# Recognizing a mixed apolar and charged surface on a Parafrankia thioredoxin

The site considered here, on the thiol reductase thioredoxin of Parafrankia, sets apolar side chains among glutamates and arginines. A binder must cover the oily groups without stripping water from charges that it cannot compensate.

Target sequence: MSADGRDLTGELAALGQVPGEVATLLQFSTAFCAPCRSTRRMLAEVAAVVPGVRHVEVDAESHLELVRRLAVRSTPTVLVLDSSGTEVRRASGAPPTRAAVIATLASLGEIFPGDPQSGPDGDSVDLSRKG

Starting minibinder, 72 residues: DEEEALSEKLLEKYIRKLKKELEEADSPEEMRRLFERQLRRLVRAMRRKGISEEEARRYAEVFTLFFELYMN

Structure prediction before any mutation:
Amino acid sequence: MSADGRDLTGELAALGQVPGEVATLLQFSTAFCAPCRSTRRMLAEVAAVVPGVRHVEVDAESHLELVRRLAVRSTPTVLVLDSSGTEVRRASGAPPTRAAVIATLASLGEIFPGDPQSGPDGDSVDLSRKG
Amino acid sequence: DEEEALSEKLLEKYIRKLKKELEEADSPEEMRRLFERQLRRLVRAMRRKGISEEEARRYAEVFTLFFELYMN
Repeated sequence: MSADGRDLTGELAALGQVPGEVATLLQFSTAFCAPCRSTRRMLAEVAAVVPGVRHVEVDAESHLELVRRLAVRSTPTVLVLDSSGTEVRRASGAPPTRAAVIATLASLGEIFPGDPQSGPDGDSVDLSRKG
Repeated sequence: DEEEALSEKLLEKYIRKLKKELEEADSPEEMRRLFERQLRRLVRAMRRKGISEEEARRYAEVFTLFFELYMN
């Protein structure tokens, strides 16, 4: 479990952004990053289909001091922020998969609001989840 | 802050120089040599302008971060 508790609302505001209602997918990219285009496309698709999720892409070359403060060492790096703008997950070193992003959003407890009668765990909990 | 503004201007200059050289480099070893050379030049330029050792170290770290991003 990541214990990142870092509040990024100030950084988002400096970028002209606000936290997504449910989550923010904050992507750091460069022009020379081969996998960044596919990551951008995947994150944009997730943000389009999951209500309340905002995709924010930062050009790391133009924001190197921010990149340094956040300890971003490679691109793409994707931070998942909760609705209060707090970092709750980070993927770096390799692009995150769509499945990992969806799983993280689900753990924030707001991605599937339309099925309240499923109960706390539902009857068919998928226990095959793996790292 | 005049020192910070000067450091940022120097950093931008040397990142631009390094990017141009890296685009033409043929191997990771050559890229690393180019990086090391420009890093030494940046540090020398900052010292020549009287930038504090602490500030120079910070901006050297930022310059190195750019290279790490380029290579990874």

All structures and binding outcomes here are computational predictions, and none comes from an assay.

The binder lays its third helix against target L64, E65, V67 and R68, which are helical, and target F32, E61, R73 and S74, which lie in loops. From helix 1, binder K19 forms a salt bridge with target E61. Each mutant is made from the best design so far, the incumbent, and its mutations carry forward only if it takes that place.

## R58L, E61R and L65I

In binder helix 3, R58 pairs with target E65 and lies against target R68, which binder E61 grazes. Binder L65 contacts target V67, R68 and R73. Introducing R58L, E61R and L65I is predicted to lower binding. No reliable pose emerges. Losing a salt bridge and adding positive charge near target R68 may both contribute.

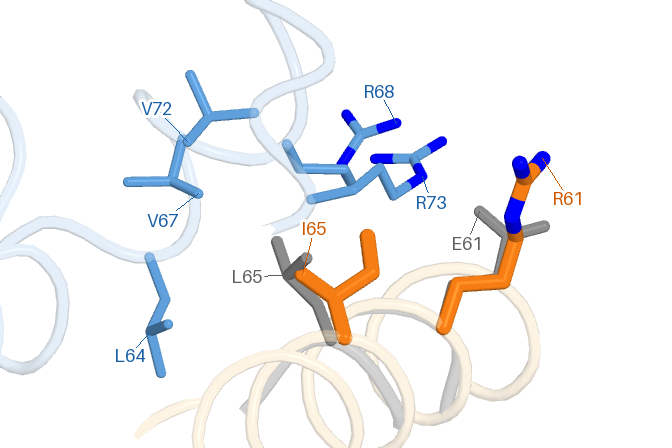
L65I and E61R overlaid on the incumbent's pose near target V67, R68 and R73, with old side chains gray, new ones orange and target residues blue. Only one of the repeated predictions is pictured each time, with dashes for its possible hydrogen bonds; a bond that most other predictions lack is treated as absent in the text.

## E8N and K17I

Neither E8 nor K17, in binder helix 1, keeps contact with the target. Together, E8N and K17I leave predicted binding about the same, and the incumbent stays. The replacements also make no lasting contact, which probably explains the indifference.

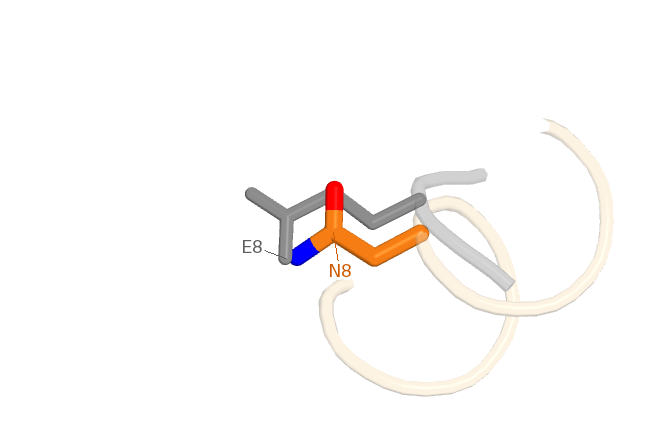
E8N, with no target residue near enough to draw.

## F66R, L69E and N72S

Binder F66 rests on target F32, E61 and L64, and binder L69 on target R73 and S74. The binder's terminal N72 brushes target R73 through T75. Put simply, F66R, L69E and N72S are expected to make the binder stick less tightly. Its placement becomes uncertain, plausibly because two apolar contacts give way to charges that are costly to bury.

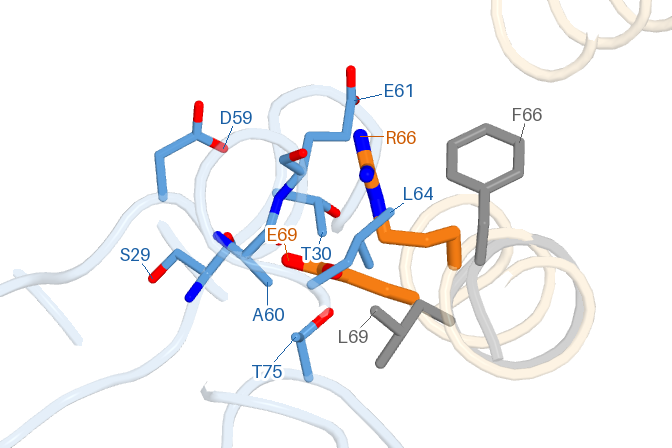
F66R and L69E overlaid on the incumbent's pose near target T30, E61, L64 and T75.

## L65V and F66L

The mutations L65V and F66L shrink neighbors in helix 3, the first touching target V67, R68 and R73, the second target F32, E61 and L64. What follows for computed binding is no net effect, so neither is kept.

Binder V65 reaches only target R68, and binder L66 holds target E61 and L64 but loses F32. In possible compensation, binder L69 gains target T30 and V72, while binder Y70 hydrogen-bonds to target E61.

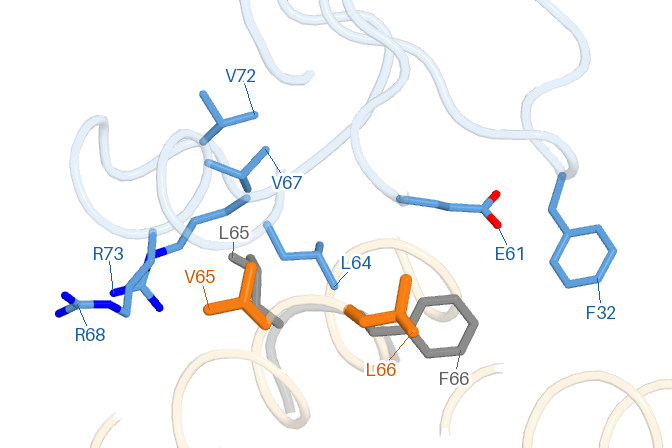
L65V and F66L beside target F32, E61, L64 and R68.

## L69F

Near the end of helix 3, binder L69 lies against target R73 and S74. The L69F mutant is predicted to bind less avidly than the incumbent. There is no dependable pose to inspect, but a rigid aromatic ring may fit poorly in the space that leucine occupies.

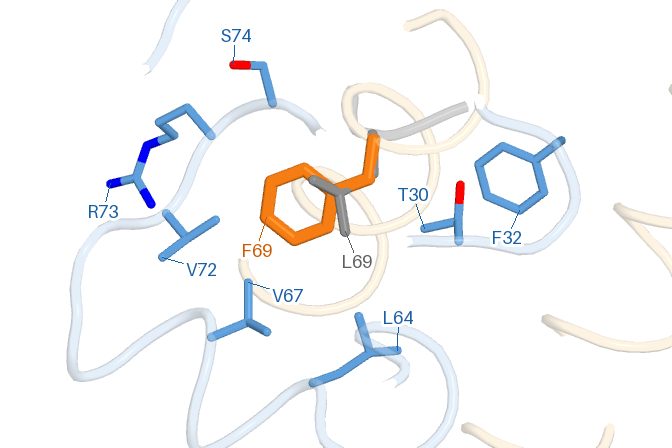
L69F overlaid on the incumbent's pose among target F32, V67, R73 and S74.

## R58E and F66I

Binder R58 sits between attraction to target E65 and repulsion from target R68, while binder F66 covers target F32, E61 and L64. Introducing R58E and F66I is expected to weaken binding. The modelled complex is unresolved. Charge reversal may simply exchange one repulsion for another, and isoleucine, branched close to the backbone, may cover the patch less well than phenylalanine or leucine.

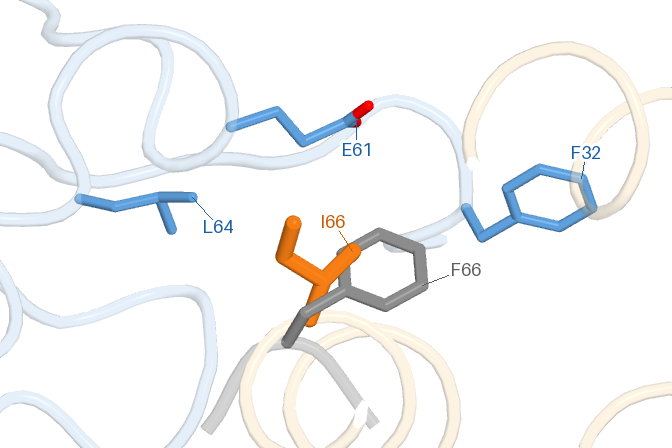
F66I beside target F32, E61 and L64.

## F66S, E68L and Y70I

The binder's F66 and Y70 rings both meet target F32, and binder E68 just reaches target R73. In the predictions, F66S, E68L and Y70I make the binder bind worse. No convincing arrangement is found. Removing both rings probably costs apolar packing, although the effects cannot be separated.

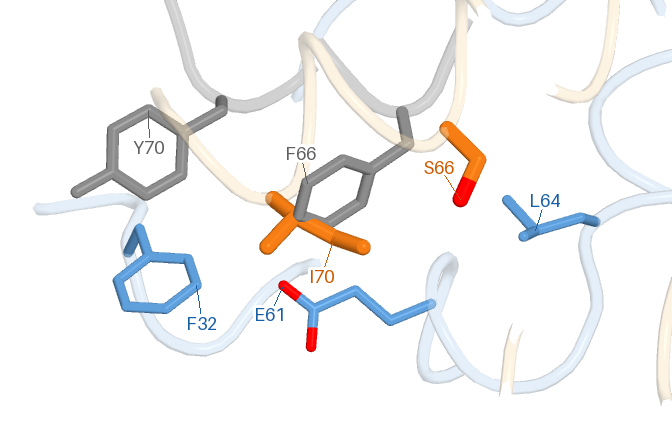
F66S and Y70I near target F32, E61 and L64.

## L69E

Here L69E alone replaces the leucine that leans on target R73 and S74. In short, the binder is predicted to stick less tightly. It has no trustworthy pose. A nearby arginine might seem to invite glutamate, but any attraction apparently fails to repay dehydration of the carboxylate and the loss of leucine's packing.

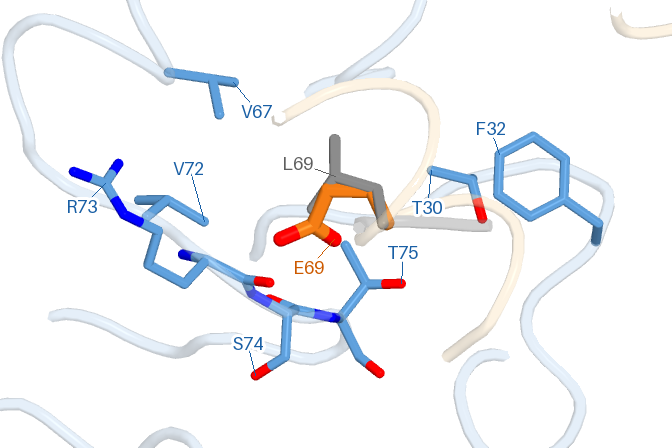
L69E overlaid on the incumbent's pose near target F32, R73 and S74.

## R58I and L69V

The mutations R58I and L69V replace the partner of target E65 and shorten the side chain touching target R73 and S74. The computed consequence is impaired binding, with no well-defined complex. Valine may fall short of the target loop, though the missing salt bridge could matter too.

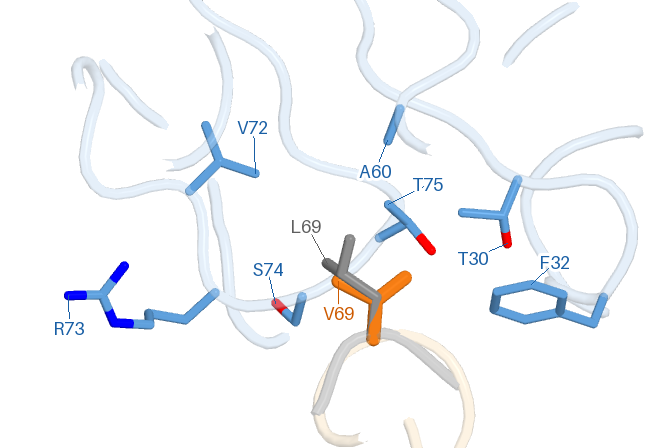
L69V overlaid on the incumbent's pose near target F32, V72, R73 and S74.

## V62D

Binder V62, in helix 3, makes an apolar contact with target L64. The V62D mutant is predicted to bind more avidly, and it becomes the incumbent.

Aspartate still touches target L64 and adds a salt bridge to target R68, while binder L65 now also meets target L64. Position 62 seems to lie at the edge of the apolar patch, where a short acid can reach arginine while remaining partly hydrated.

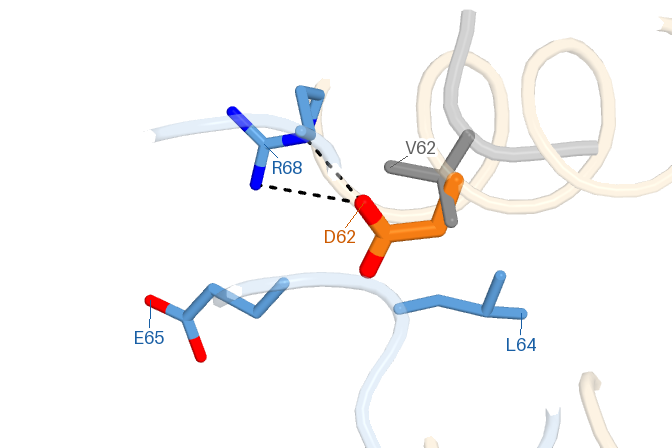
V62D beside target L64, E65 and R68.

## I15F, L69W and N72H

Binder I15, in helix 1, skims target L64, and binder L69 now contacts target F32, R73 and S74. Binder N72 hydrogen-bonds to the backbone of target R73 and touches S74. Introducing I15F, L69W and N72H is predicted to lower binding sharply. No credible pose remains. Crowding by tryptophan would agree with L69F, but all three side chains grow.

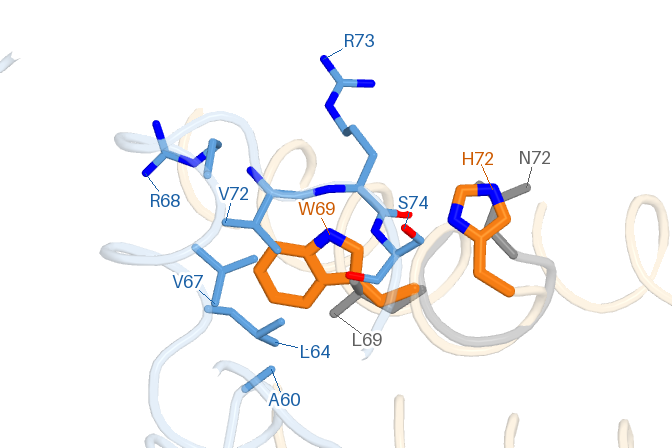
L69W and N72H overlaid on the incumbent's pose near target V67, R73 and S74.

## L11M, R58K and E68Y

Binder L11 grazes target L64, while binder R58 and E68 form salt bridges with target E65 and R73, respectively. Together, L11M, R58K and E68Y make modelled binding far worse. The new contacts cannot be assigned. Tyrosine lacks the charge to pair with arginine, and lysine, though still positive, may lack the reach of the residue it replaces.

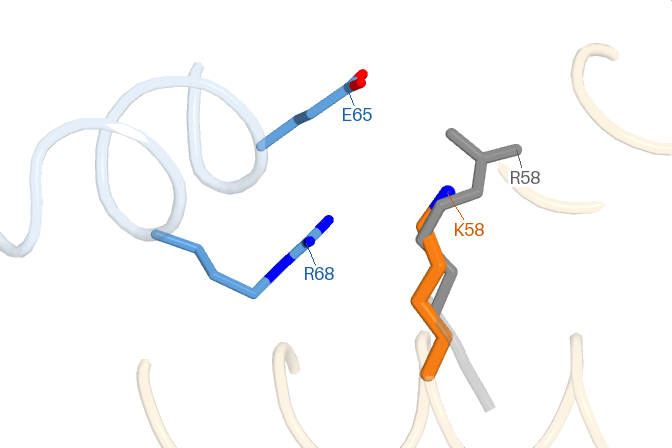
R58K near target E65 and R68.

## L65I, F66S and E68Q

Binder L65 covers target L64, V67 and R68, binder F66 covers target F32, E61 and L64, and binder E68 pairs with target R73. Put simply, L65I, F66S and E68Q are expected to make the binder stick far less tightly. Its position is undetermined. A small polar serine and a neutral glutamine plausibly sacrifice packing and charge pairing at once.

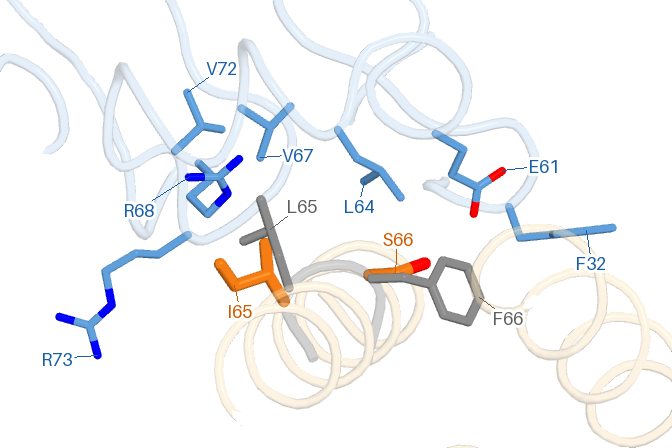
L65I and F66S near target F32, L64, V67 and R68.

## Y70F

The mutation Y70F removes the hydroxyl from a ring resting on target F32. What follows is a predicted impairment of binding. Phenylalanine keeps the ring contact, and binder R58 is no longer close to the like charge of target R68. These contacts do not explain the decline.

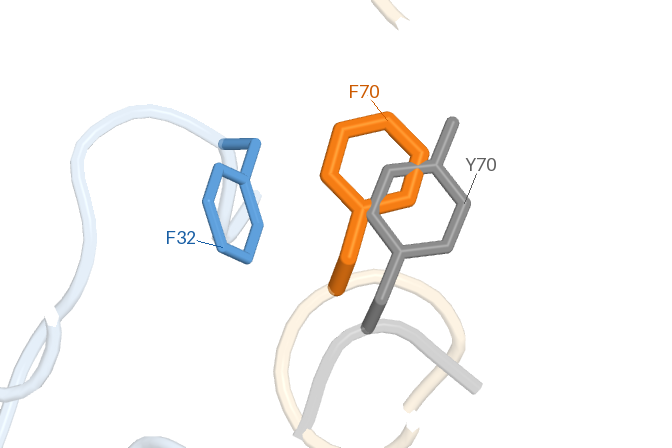
Y70F beside target F32.

## K17I and L65V

Binder K17 has no persistent target contact, whereas binder L65 spans target L64, V67 and R68. The mutant carrying K17I and L65V is predicted to bind far more avidly, and both mutations pass into the incumbent.

Binder I17 stays off the interface, and binder V65 retains target V67 and R68. Compact valine may help the helix seat, or isoleucine may influence the binder's fold. Neither is isolated, and each appeared in a neutral pair before V62D, so context probably matters.

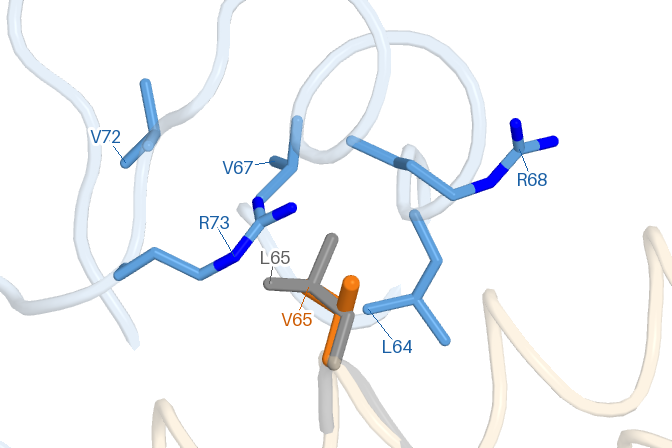
L65V beside target L64, V67 and R68.

## V65T and E68L

Binder V65 sits against target V67 and R68, and binder E68 now only brushes target R73. Introducing V65T and E68L is predicted to reduce binding. Threonine contacts target L64 and V67, while leucine remains marginal to target R73. Since threonine resembles valine in shape, its hydroxyl may be unwelcome on this apolar surface, though losing the acid could also contribute.

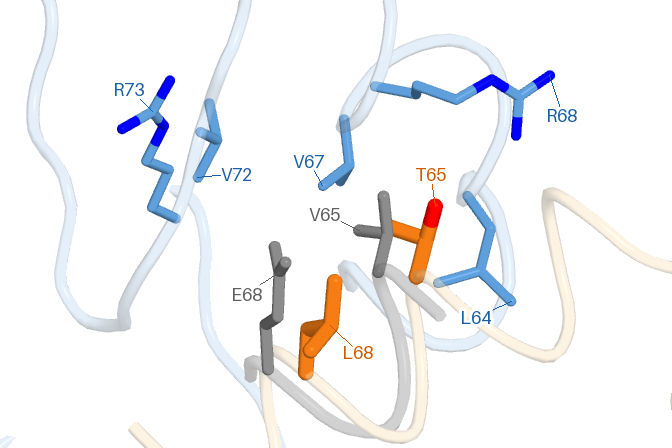
V65T and E68L near target L64, V67, R68 and R73.

## F66L, L69G and Y70L

Binder F66, L69 and Y70 converge on target F32, with the leucine also reaching target V67, R73 and S74. By prediction, F66L, L69G and Y70L make the binder bind much worse. No pose is assigned with confidence. The cluster loses much of its bulk, and glycine may also loosen the helix.

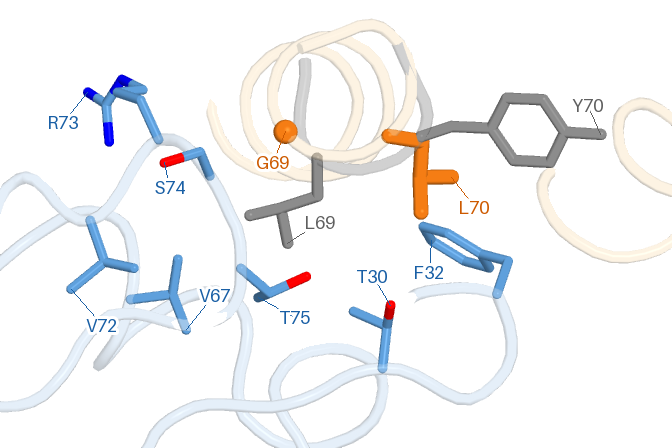
L69G and Y70L overlaid on the incumbent's pose near target F32, V67, R73 and S74.

## I15V, M46L and Y70F

Binder I15 lightly touches target L64, M46 in binder helix 2 has no stable target contact, and binder Y70 meets target F32. In short, I15V, M46L and Y70F are predicted to make the binder stick more tightly, and all three are kept.

Each replacement has the same target contacts, or lack of them, as its predecessor, leaving the gain unexplained. Because Y70F alone was unfavorable in an earlier incumbent, altered packing within the binder may be involved.

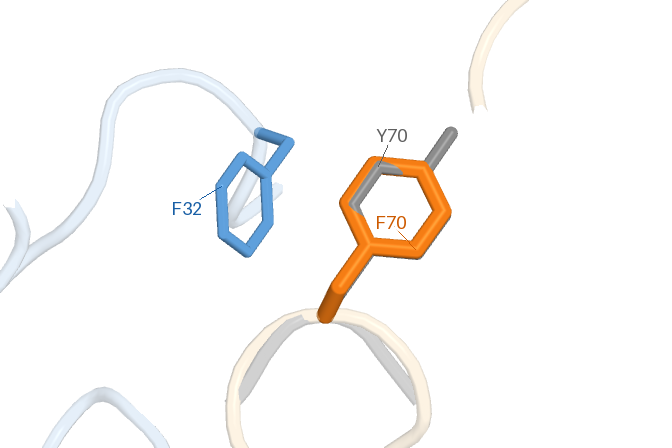
Y70F against target F32.

## The final design

The last incumbent is the best overall, with predicted binding far better than that of the start. It carries I15V, K17I, M46L, V62D, L65V and Y70F.

Final sequence: DEEEALSEKLLEKYVRILKKELEEADSPEEMRRLFERQLRRLVRALRRKGISEEEARRYAEDFTVFFELFMN

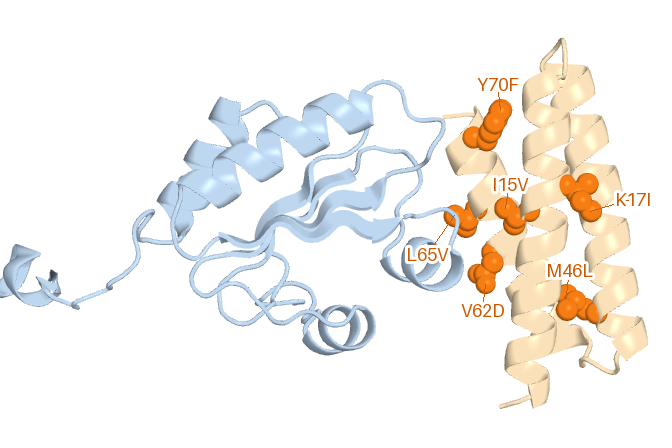
The final complex, with the target pale blue, the binder pale orange and side chains that differ from the start shown as orange spheres.

## What this target wants from a binder

The predictions favor an apolar face on helix 3. Binder V65 meets target V67 and R68, while binder F66, L69 and F70 gather around target F32. Leucine at 69 is the clearest preference, since either phenylalanine or glutamate alone lowers predicted binding. Position 66 suits a large apolar residue, with leucine tolerated alongside L65V. Position 70 suits an aromatic ring, with the choice between tyrosine and phenylalanine unsettled.

Around this face, the predictions favor complementary charge. Aspartate at binder position 62, paired with target R68, is the only gain traced to a single mutation. In the final model, binder E61 also pairs with target R68, binder E68 with target R73, and binder K19 with target E61, while binder N72 hydrogen-bonds to the backbone of target R73.

The predictions argue against charge or aromatic bulk at binder position 69. Less directly, because the evidence comes from combined mutations, they disfavor smaller residues at 69, polar residues at 65 or 66, and removal of the acids that face the target's arginines.